Reading side-chain replacements in an antibody against an archaeal MoaD/ThiS protein

The target is a MoaD/ThiS family protein from Candidatus Bathyarchaeota archaeon: MMKITIKFYGIAYDKTGNREWRQELDEKTTIKLLLEKIVTKYPALGELVYGRDKKMLDYLAISINNRDILGLNGFNTVLHDGDMVFIMPPIGGG

The starting antibody Fv, with its heavy (H:) and light (L:) chains each numbered sequentially, is: VH: EVQLVQSGAEVKKPGESLNISCKASGYTFTDYLIAWVRQLPGKGLEWMGIIIPEDSFIRYSPSFQGQVTISADKSISTAYLQWRSLKASDSAVYYCARIDEDESKMDLWGRGTLVTVSS VL: QSVLTQPPSVSGAPGQRVTISCAGSSSNVGEDSDFYWYQQLPGTAPKLLIYGNDKRPSGVPDRFSGSKSGTSASLAITGLQAEDEADYYCQSADGSLGAASVFGTGTKVTVL

Predicted structure:
Amino acid sequence: MMKITIKFYGIAYDKTGNREWRQELDEKTTIKLLLEKIVTKYPALGELVYGRDKKMLDYLAISINNRDILGLNGFNTVLHDGDMVFIMPPIGGG
Amino acid sequence: EVQLVQSGAEVKKPGESLNISCKASGYTFTDYLIAWVRQLPGKGLEWMGIIIPEDSFIRYSPSFQGQVTISADKSISTAYLQWRSLKASDSAVYYCARIDEDESKMDLWGRGTLVTVSS
Amino acid sequence: QSVLTQPPSVSGAPGQRVTISCAGSSSNVGEDSDFYWYQQLPGTAPKLLIYGNDKRPSGVPDRFSGSKSGTSASLAITGLQAEDEADYYCQSADGSLGAASVFGTGTKVTVL
């Protein structure tokens, strides 16, 4: 059992109404499985996570402890106890 | 009134440390991100990285990862850019800019901090 | 090599129209990425001109306009004035890096 903190920023925050969601998850939980749980809790995020063909989109930027999952194993990245997961739109102007 | 105030110009030698600052006033610091941008003499703008001060989320450009440290102190509405050991190639103007959460626009810029590193 | 390519310079006489291209590569700009434009007057900090491809912040004259086509963007300046002589930079997300960004190579506008 792992304790994970999820933070929502930008449109992800707009769609959830929550800045932070704390969860207890089974060991070996991946980002893919986490996103399924998030969309179940916050259905308004569904269109940002899944395309019309139900395939997962690369639209949202997802980071674990300040490391983007694109530099890890993508949606197959395994979570660990105490991880901080940030979910946000692309920061273009940054 | 709404502004980012950057610390003054710096003249340093190679190997010295440096911490430059960017203080926000006239708006709620924790509602925005802060970006750092480098401009080498006679060159264009380079995106260095961002911080979300409320959560201490930090993202660096690959070119700057491990070269500098970005940080913030929410209690004084200030962001920082830090070097452990300056190089002559760090001589540049460094800007901070705020980024709004919704549209990702850099709508407010500091005036820049000139850093000169020479023997 | 920069990932957003702009011409090094463009020029025009007062009252004319100039355009500045910003060409992205497939490795750094997605089809859905927004473009931003900045003006840097000599000796000053950059200033936001265009965000969200074609939107002007308050205080930016409507003679500045932006557009996007695929992974490329364009800034147009109509009614060119002496005070428009500056460097102009585009910016967009770096899709290969997630929450990261990149500036264009910059364009010097000269008013003849």
């Amino acid at each position: 059992m792992m304790k994970i903190t999820i933070k929502f920023y930008g449109i992800a925050y707009d769609k959830t109404g929550n800045r932070e969601w704390r969860q207890e998850l089974d060991e070996k939980t991946t980002i893919k499985l986490l996103l399924e749980k998030i969309v179940t809790k916050y259905p308004a995020l569904g269109e940002l996570v899944y395309g019309r063909d139900k395939k997962m989109l690369d639209y949202l930027a997802i980071s674990i402890n300040n490391r983007d999952i694109l530099g890890l194993n993508g949606f197959n990245t395994v979570l660990h106890d105490g991880d901080m997961v940030f979910i946000m739109p692309p920061i273009g102007g940054g | 009134e709404v502004q980012l105030v950057q610390s003054g110009a710096e003249v340093k030698k190679p190997g010295e440390s440096l911490n430059i600052s960017c203080k926000a006033s006239g708006y709620t610091f924790t509602d925005y991100l802060i970006a750092w941008v480098r401009q080498l003499p006679g060159k264009g703008l380079e995106w260095m990285g961002i911080i979300i001060p409320e959560d201490s989320f930090i993202r660096y450009s690959p070119s700057f990862q491990g070269q500098v440290t970005i940080s913030a102190d929410k209690s004084i509405s200030t962001a920082y850019l830090q070097w452990r050991s300056l190089k002559a190639s760090d001589s540049a103007v460094y800007y901070c800019a705020r980024i709004d959460e919704d549209e990702s626009k850099m709508d407010l810029w500091g005036r820049g901090t000139l850093v000169t590193v020479s023997s | 090599q920069s990932v957003l390519t702009q011409p090094p310079s463009v020029s025009g006489a007062p009252g004319q129209r100039v355009t500045i291209s910003c060409a992205g590569s497939s490795s750094n700009v997605g089809e859905d990425s927004d473009f931003y434009w900045y003006q840097q007057l000599p000796g000053t900090a950059p200033k936001l001109l265009i965000y969200g491809n074609d939107k002007r912040p308050s205080g930016v004259p409507d003679r500045f306009s932006g557009s996007k086509s695929g992974t490329s963007a364009s800034l147009a300046i109509t009614g060119l004035q002496a005070e428009d002589e500056a460097d102009y930079y585009c910016q967009s997300a770096d899709g290969s890096l997630g929450a990261a960004s990149v500036f264009g190579t910059g364009t010097k506008v000269t008013v003849l």

All structures and binding effects described here come from computation, not from measurement.

What does H:F57N do to the starting design? It is predicted to impair binding severely. In CDR-H2, H:Phe57 rests against Ser63, Phe86 and Met88 on the target's strands (residues without a prefix are always the target's). The variant cannot be placed on the target reliably, probably because a small polar amide is a poor substitute for a ring on this largely hydrophobic patch.

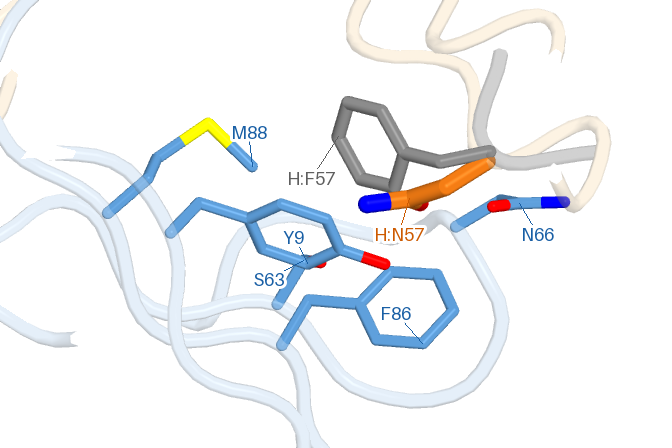
H:F57N near Ser63, Phe86 and Met88, with the old side chain in gray, the new one in orange and target residues in blue. Dashes in these pictures mark polar contacts in a single prediction; the text follows the consensus of the predictions, so the two can differ.

How does H:S56D + H:S104H + L:E31A fare? The combination is predicted to impair binding. Beforehand, H:Ser56 in CDR-H2 grazes Asn66, H:Ser104 in CDR-H3 shares a backbone hydrogen bond with Gly93 in the target's C-terminal tail, and L:Glu31 in CDR-L1 has no lasting contact. The variant's placement is uncertain, and this comparison cannot single out a cause.

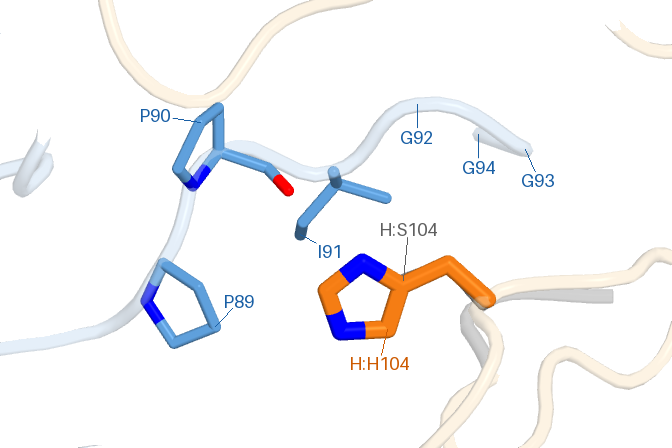
H:S104H beside the target's tail, from Pro89 to Gly94.

Can leucine stand in for the ring, as in H:F57L? This replacement is predicted to impair binding, though less than asparagine. Leucine keeps the hydrophobic character suited to Phe86 and Met88, yet yields no dependable model of the complex. The size or flat face of H:Phe57 probably matters too.

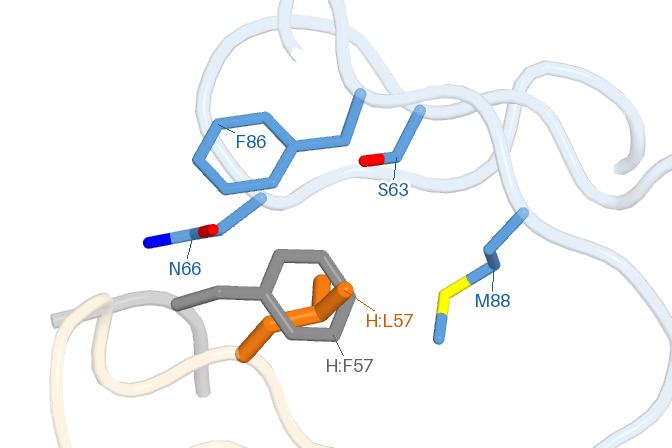
H:F57L near Ser63, Asn66, Phe86 and Met88.

And H:F57I? Isoleucine is also predicted to impair binding, and its pose is likewise unsettled. A branched aliphatic side chain seems unable to cover Ser63, Phe86 and Met88 as the ring does. The starting design remains the current lead.

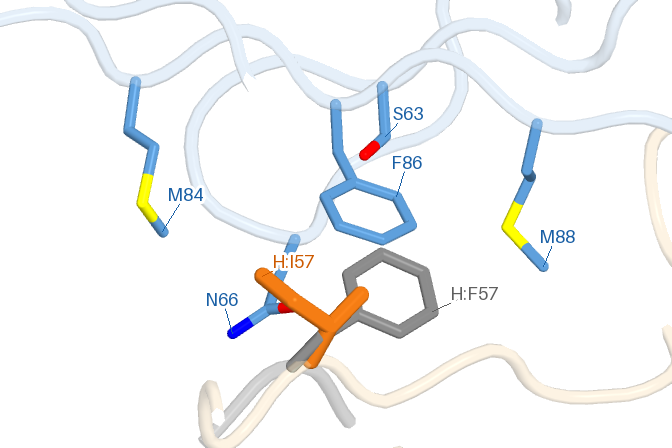
H:F57I near Ser63, Met84, Phe86 and Met88.

What comes of H:L33Y + H:S104H + L:D32G? This variant is predicted to improve binding and becomes the current lead. In CDR-H1, H:Leu33 only brushes Ile91, whereas the larger H:Tyr33 packs against Tyr9, Met88 and Ile91, bridging the target's strands and tail. H:His104 trades the serine's backbone bond with Gly93 for packing on Pro89 and Ile91 and hydrogen bonds to the backbone of Pro90 and Gly92. In CDR-L1, L:Asp32 has no stable contact, while L:Gly32 just reaches Gly94.

The light chain's hold on the tail also shifts. L:Ala93 now packs against Gly92, L:Tyr36 and L:Gln91 stop packing on Gly93, and L:Ser101 exchanges its hydrogen bond to Gly92 for packing on Ile91. The new rings offer a plausible explanation for the gain, but no replacement can be credited individually.

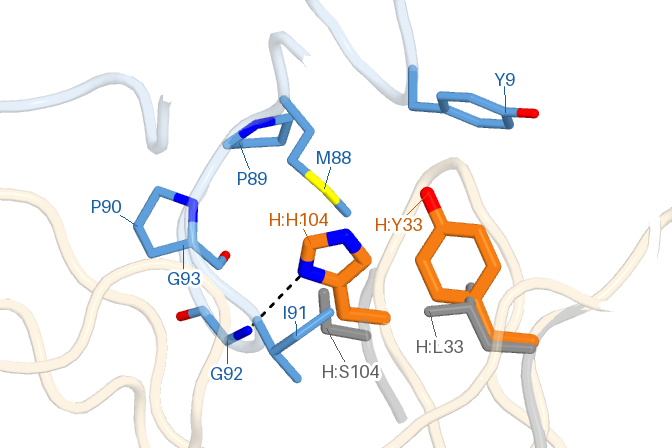
H:L33Y + H:S104H with Tyr9, Met88 and the tail from Pro89 to Gly93.

What does L:E31A do alone? It is predicted to leave binding about the same, so it is not kept. L:Glu31 has no regular partner, and alanine merely skims the target's Tyr59. With this replacement neutral here and H:S104H present in the current lead, suspicion for the earlier three-way loss falls on H:S56D, although it is not tested separately.

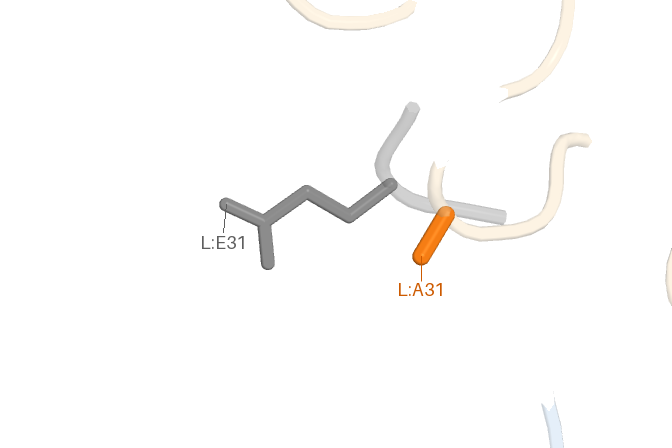
L:E31A, with no target residue near enough to draw.

How does CDR-H2 respond to H:D55Y? The replacement is predicted to impair binding greatly. H:Asp55 forms a salt bridge with Lys7, hydrogen-bonds to Tyr9 and packs against Lys7 and Phe86. Tyrosine removes the negative charge and adds bulk, either of which could explain why no convincing pose emerges.

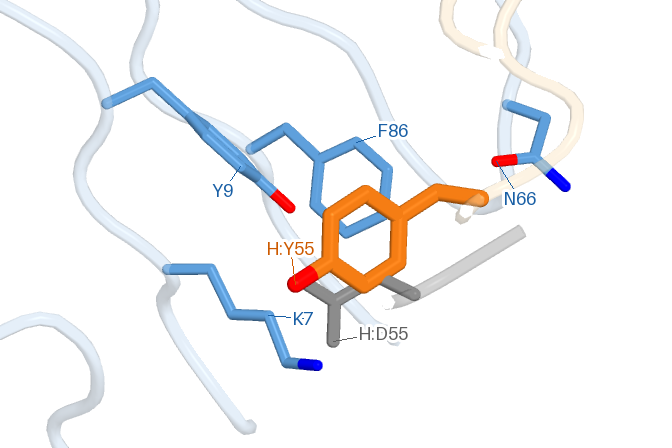
H:D55Y near Lys7, Tyr9, Asn66 and Phe86.

What is the effect of H:R59S + H:E101N + H:H104Y? Together they are predicted to impair binding sharply. In CDR-H2, H:Arg59 hydrogen-bonds to Ser63 and pairs with Asp68, while serine makes no sustained contact. In CDR-H3, H:Glu101 packs against Tyr9 and Gly10, bonds to the Gly10 backbone and forms a salt bridge with Arg19; the shorter, neutral asparagine only grazes Gly10 and Arg19. H:Tyr104 keeps the packing on Pro89 and Ile91 but loses histidine's hydrogen bonds to the tail.

Packing is also lost between H:Tyr33 and Tyr9, H:Asp55 and Phe86, and H:Phe57 and Ser63. The blame cannot be apportioned among the three replacements.

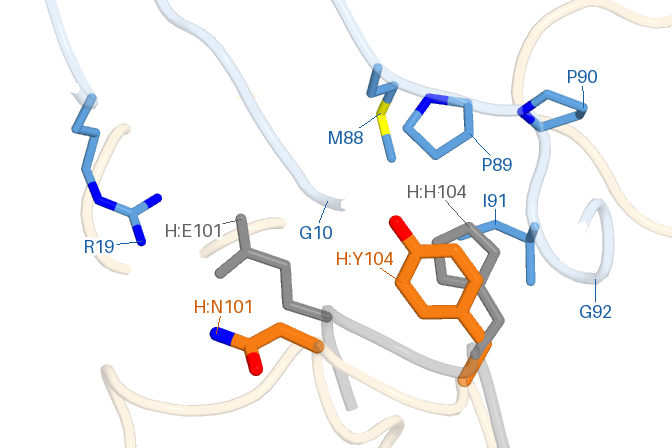
H:E101N + H:H104Y with Gly10, Arg19 and the stretch from Met88 to Gly92.

How does a long, charged side chain behave in H:F57R? A large impairment of binding is predicted, with no trustworthy pose. In the current lead, H:Phe57 contacts Ser63, Asn66, Phe86 and Met88. Arginine would bring charge onto a mostly nonpolar surface. Both polar substitutes fare worse than the aliphatic ones, suggesting that hydrophobicity matters here and that the ring adds a better fit.

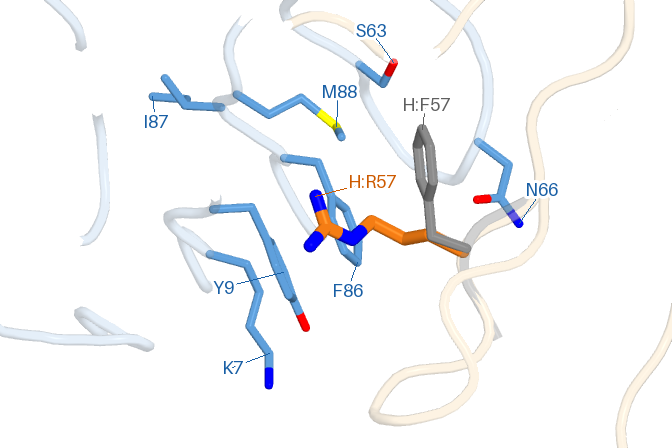
H:F57R laid onto the earlier design's pose, near Lys7, Ser63, Phe86 and Met88.

What follows from reversing a charge with H:D55K? The variant is predicted to impair binding heavily and finds no reliable placement. Lysine would face the target's Lys7, probably turning the attraction supplied by H:Asp55 into repulsion and giving up the bond to Tyr9.

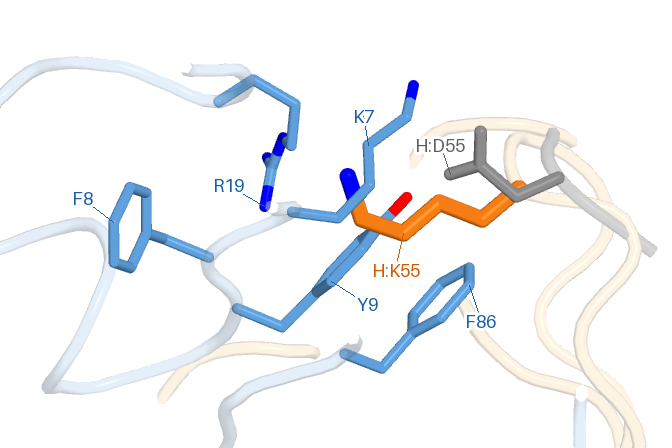
H:D55K laid onto the earlier design's pose, near Lys7, Tyr9 and Phe86.

How much difference does the extra methyl group of L:S101T make? It is predicted to impair binding drastically. L:Ser101 in CDR-L3 lies against Ile91, and with threonine the pose becomes uncertain. There may be no room for a branched side chain so close to the tail.

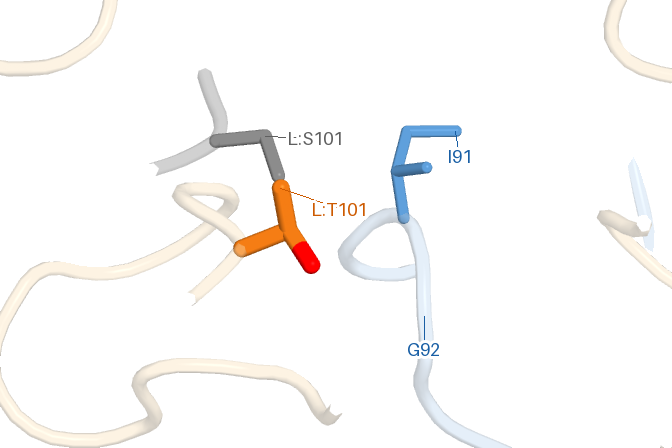
L:S101T beside Ile91 and Gly92.

What about L:G98V, in the same loop? Here too the replacement is predicted to impair binding severely. L:Gly98 lightly touches Ala61, Asp68, Leu70 and Pro90, and the valine variant has no credible pose. Valine might crowd these neighbours or disfavor a loop shape that glycine allows.

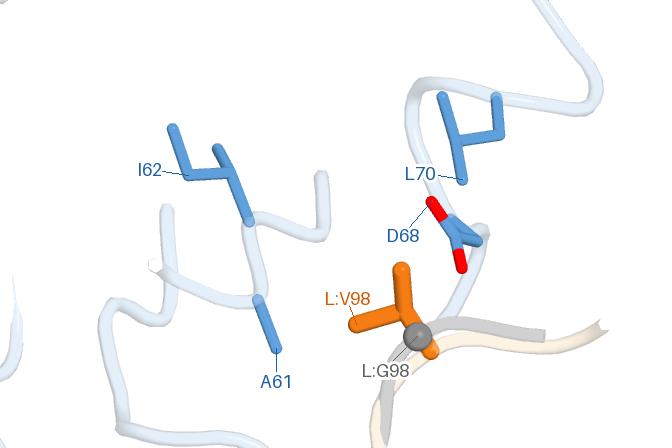
L:G98V near Ala61, Ile62, Asp68 and Leu70.

What happens when H:E101G removes a side chain? It is predicted to impair binding by a wide margin, leaving the arrangement of the complex in doubt. Glycine cannot supply glutamate's salt bridge to Arg19 or its side-chain contacts around Tyr9 and Gly10, and it may loosen CDR-H3. Along with the earlier variant containing H:E101N, this suggests a need for both reach and negative charge.

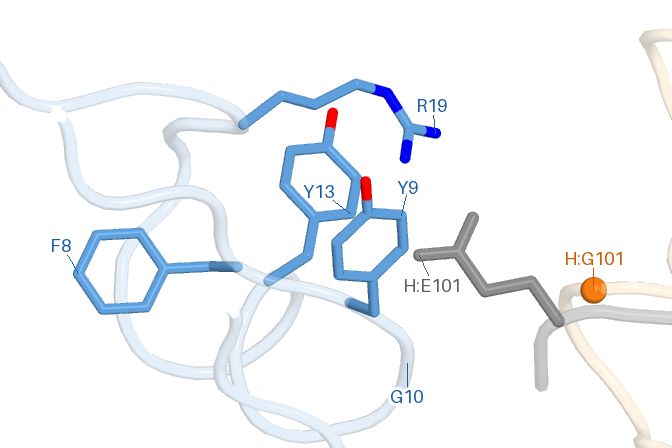
H:E101G near Tyr9, Gly10, Tyr13 and Arg19.

Does histidine serve in H:D55H? This replacement is predicted to impair binding strongly, and no pose can be trusted. Histidine can form hydrogen bonds, but it is bulkier than aspartate and offers Lys7 no negative charge. All three substitutes tried here share those traits, pointing to a preference for a small acid.

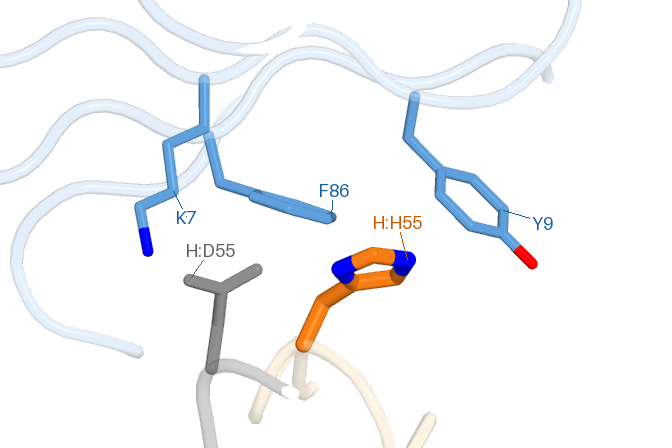
H:D55H near Lys7, Tyr9 and Phe86.

How is H:I52K received? The prediction is a major impairment of binding. H:Ile52 in CDR-H2 leans on the ring of Tyr9, while the lysine variant does not settle convincingly on the target. A flexible, charged chain is probably ill suited to this nonpolar contact.

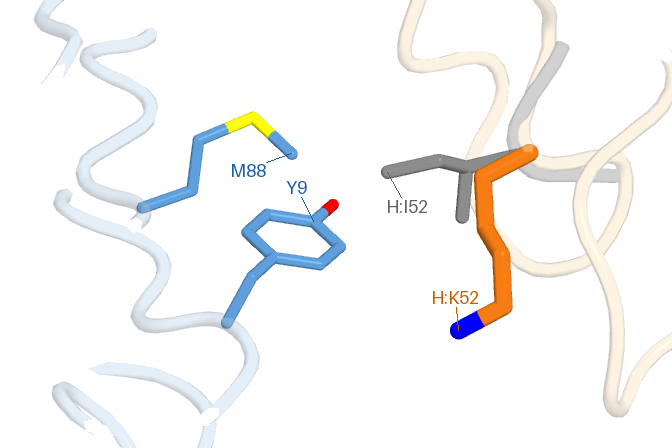
H:I52K beside Tyr9 and Met88.

What does the charge reversal H:R59E bring? It is predicted to improve binding, and the variant becomes the current lead. The local contacts do not explain this: arginine's hydrogen bond to Ser63 and salt bridge to Asp68 disappear, and glutamate sits near the like charge of Asp68. Elsewhere, L:Ala99 and L:Ser101 gain hydrogen bonds to the Ile91 backbone, while H:His104 loses its bond to Pro90. The benefit may come from the tail settling differently against CDR-L3. The result also makes the lost Asp68 salt bridge a less likely cause of the setback with H:R59S + H:E101N + H:H104Y.

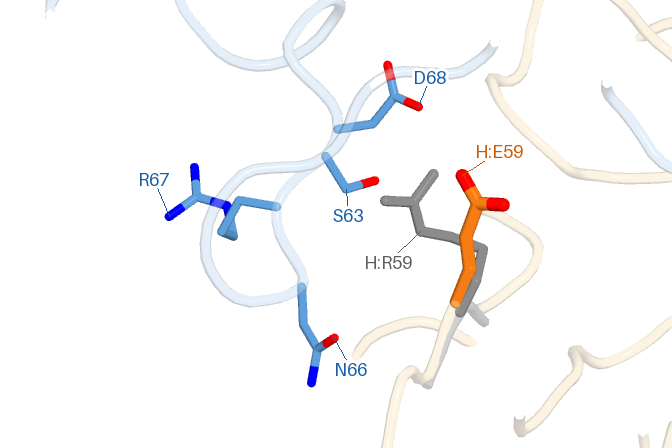
H:R59E near Ser63, Asn66, Arg67 and Asp68.

Where does L:A100N take the design? This CDR-L3 replacement is predicted to improve binding and is carried into the current lead. Asparagine, like alanine, makes only glancing contact with Pro90 and Ile91. Meanwhile H:Ile99 gains packing against Ile91, and H:Phe57 loses its packing on Ser63. Any benefit is probably indirect, perhaps through the shape of the loop.

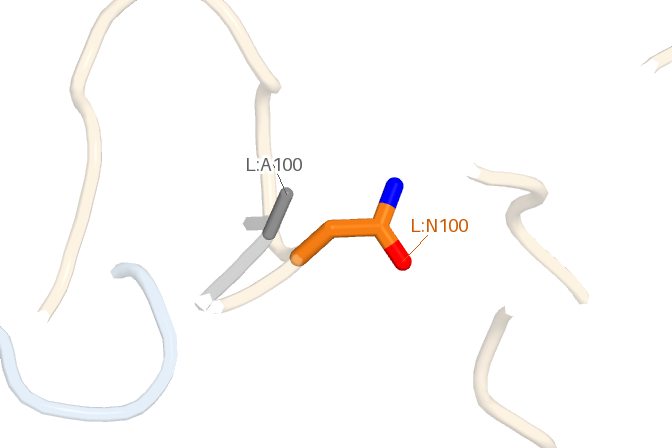
L:A100N, with no target residue close enough to show.

How does another small polar residue compare, in L:N100T? It is predicted to impair binding, so L:Asn100 stays. Threonine still brushes Ile91 but no longer Pro90, and the packing of H:Ile99 on Ile91 vanishes. That contact comes and goes with asparagine, which supports an indirect effect that polarity alone does not deliver.

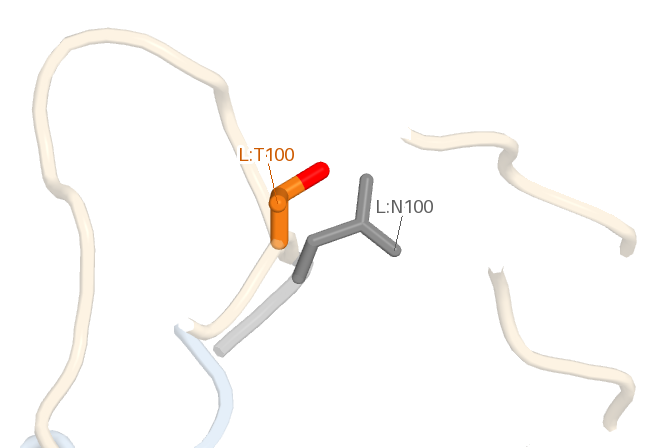
L:N100T, with no target residue within drawing range.

The best design overall carries H:L33Y + H:R59E + H:S104H + L:D32G + L:A100N. It is predicted to bind far better than the starting design, and its interface is modelled with confidence.

Its sequence is: VH: EVQLVQSGAEVKKPGESLNISCKASGYTFTDYYIAWVRQLPGKGLEWMGIIIPEDSFIEYSPSFQGQVTISADKSISTAYLQWRSLKASDSAVYYCARIDEDEHKMDLWGRGTLVTVSS VL: QSVLTQPPSVSGAPGQRVTISCAGSSSNVGEGSDFYWYQQLPGTAPKLLIYGNDKRPSGVPDRFSGSKSGTSASLAITGLQAEDEADYYCQSADGSLGANSVFGTGTKVTVL

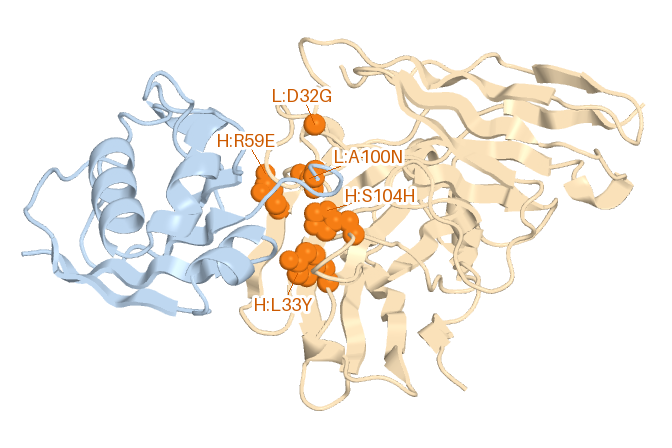
The whole final complex, with the target in pale blue, the binder in pale orange and the side chains that differ from the start as orange spheres.

What does this target want from a binder? The predictions favor hydrophobic cover for Tyr9, Phe86 and Met88 on its strands: phenylalanine at H:57, a nonpolar residue such as isoleucine at H:52, and tyrosine at H:33, which also reaches the tail. They favor acids facing Lys7 and Arg19, namely aspartate at H:55 and glutamate at H:101.

The tail is best held by both packing and backbone hydrogen bonds. H:Tyr33, H:Trp47, H:Ile99 and H:His104 surround Ile91, L:Ala99 and L:Ser101 bond to its backbone, and H:His104 and L:Asp34 bond to that of Gly92. The support for H:Tyr33 and H:His104 comes only from combined replacements. Glutamate at H:59 and asparagine at L:100 are favored for reasons that appear indirect.

The predictions argue against exchanging the ring at H:57 for an aliphatic or polar side chain, putting a positive charge at H:52, losing the acid at H:55 or H:101, and placing branched residues at L:98 or L:101, where glycine and serine are preferred. A salt bridge to Asp68 appears dispensable.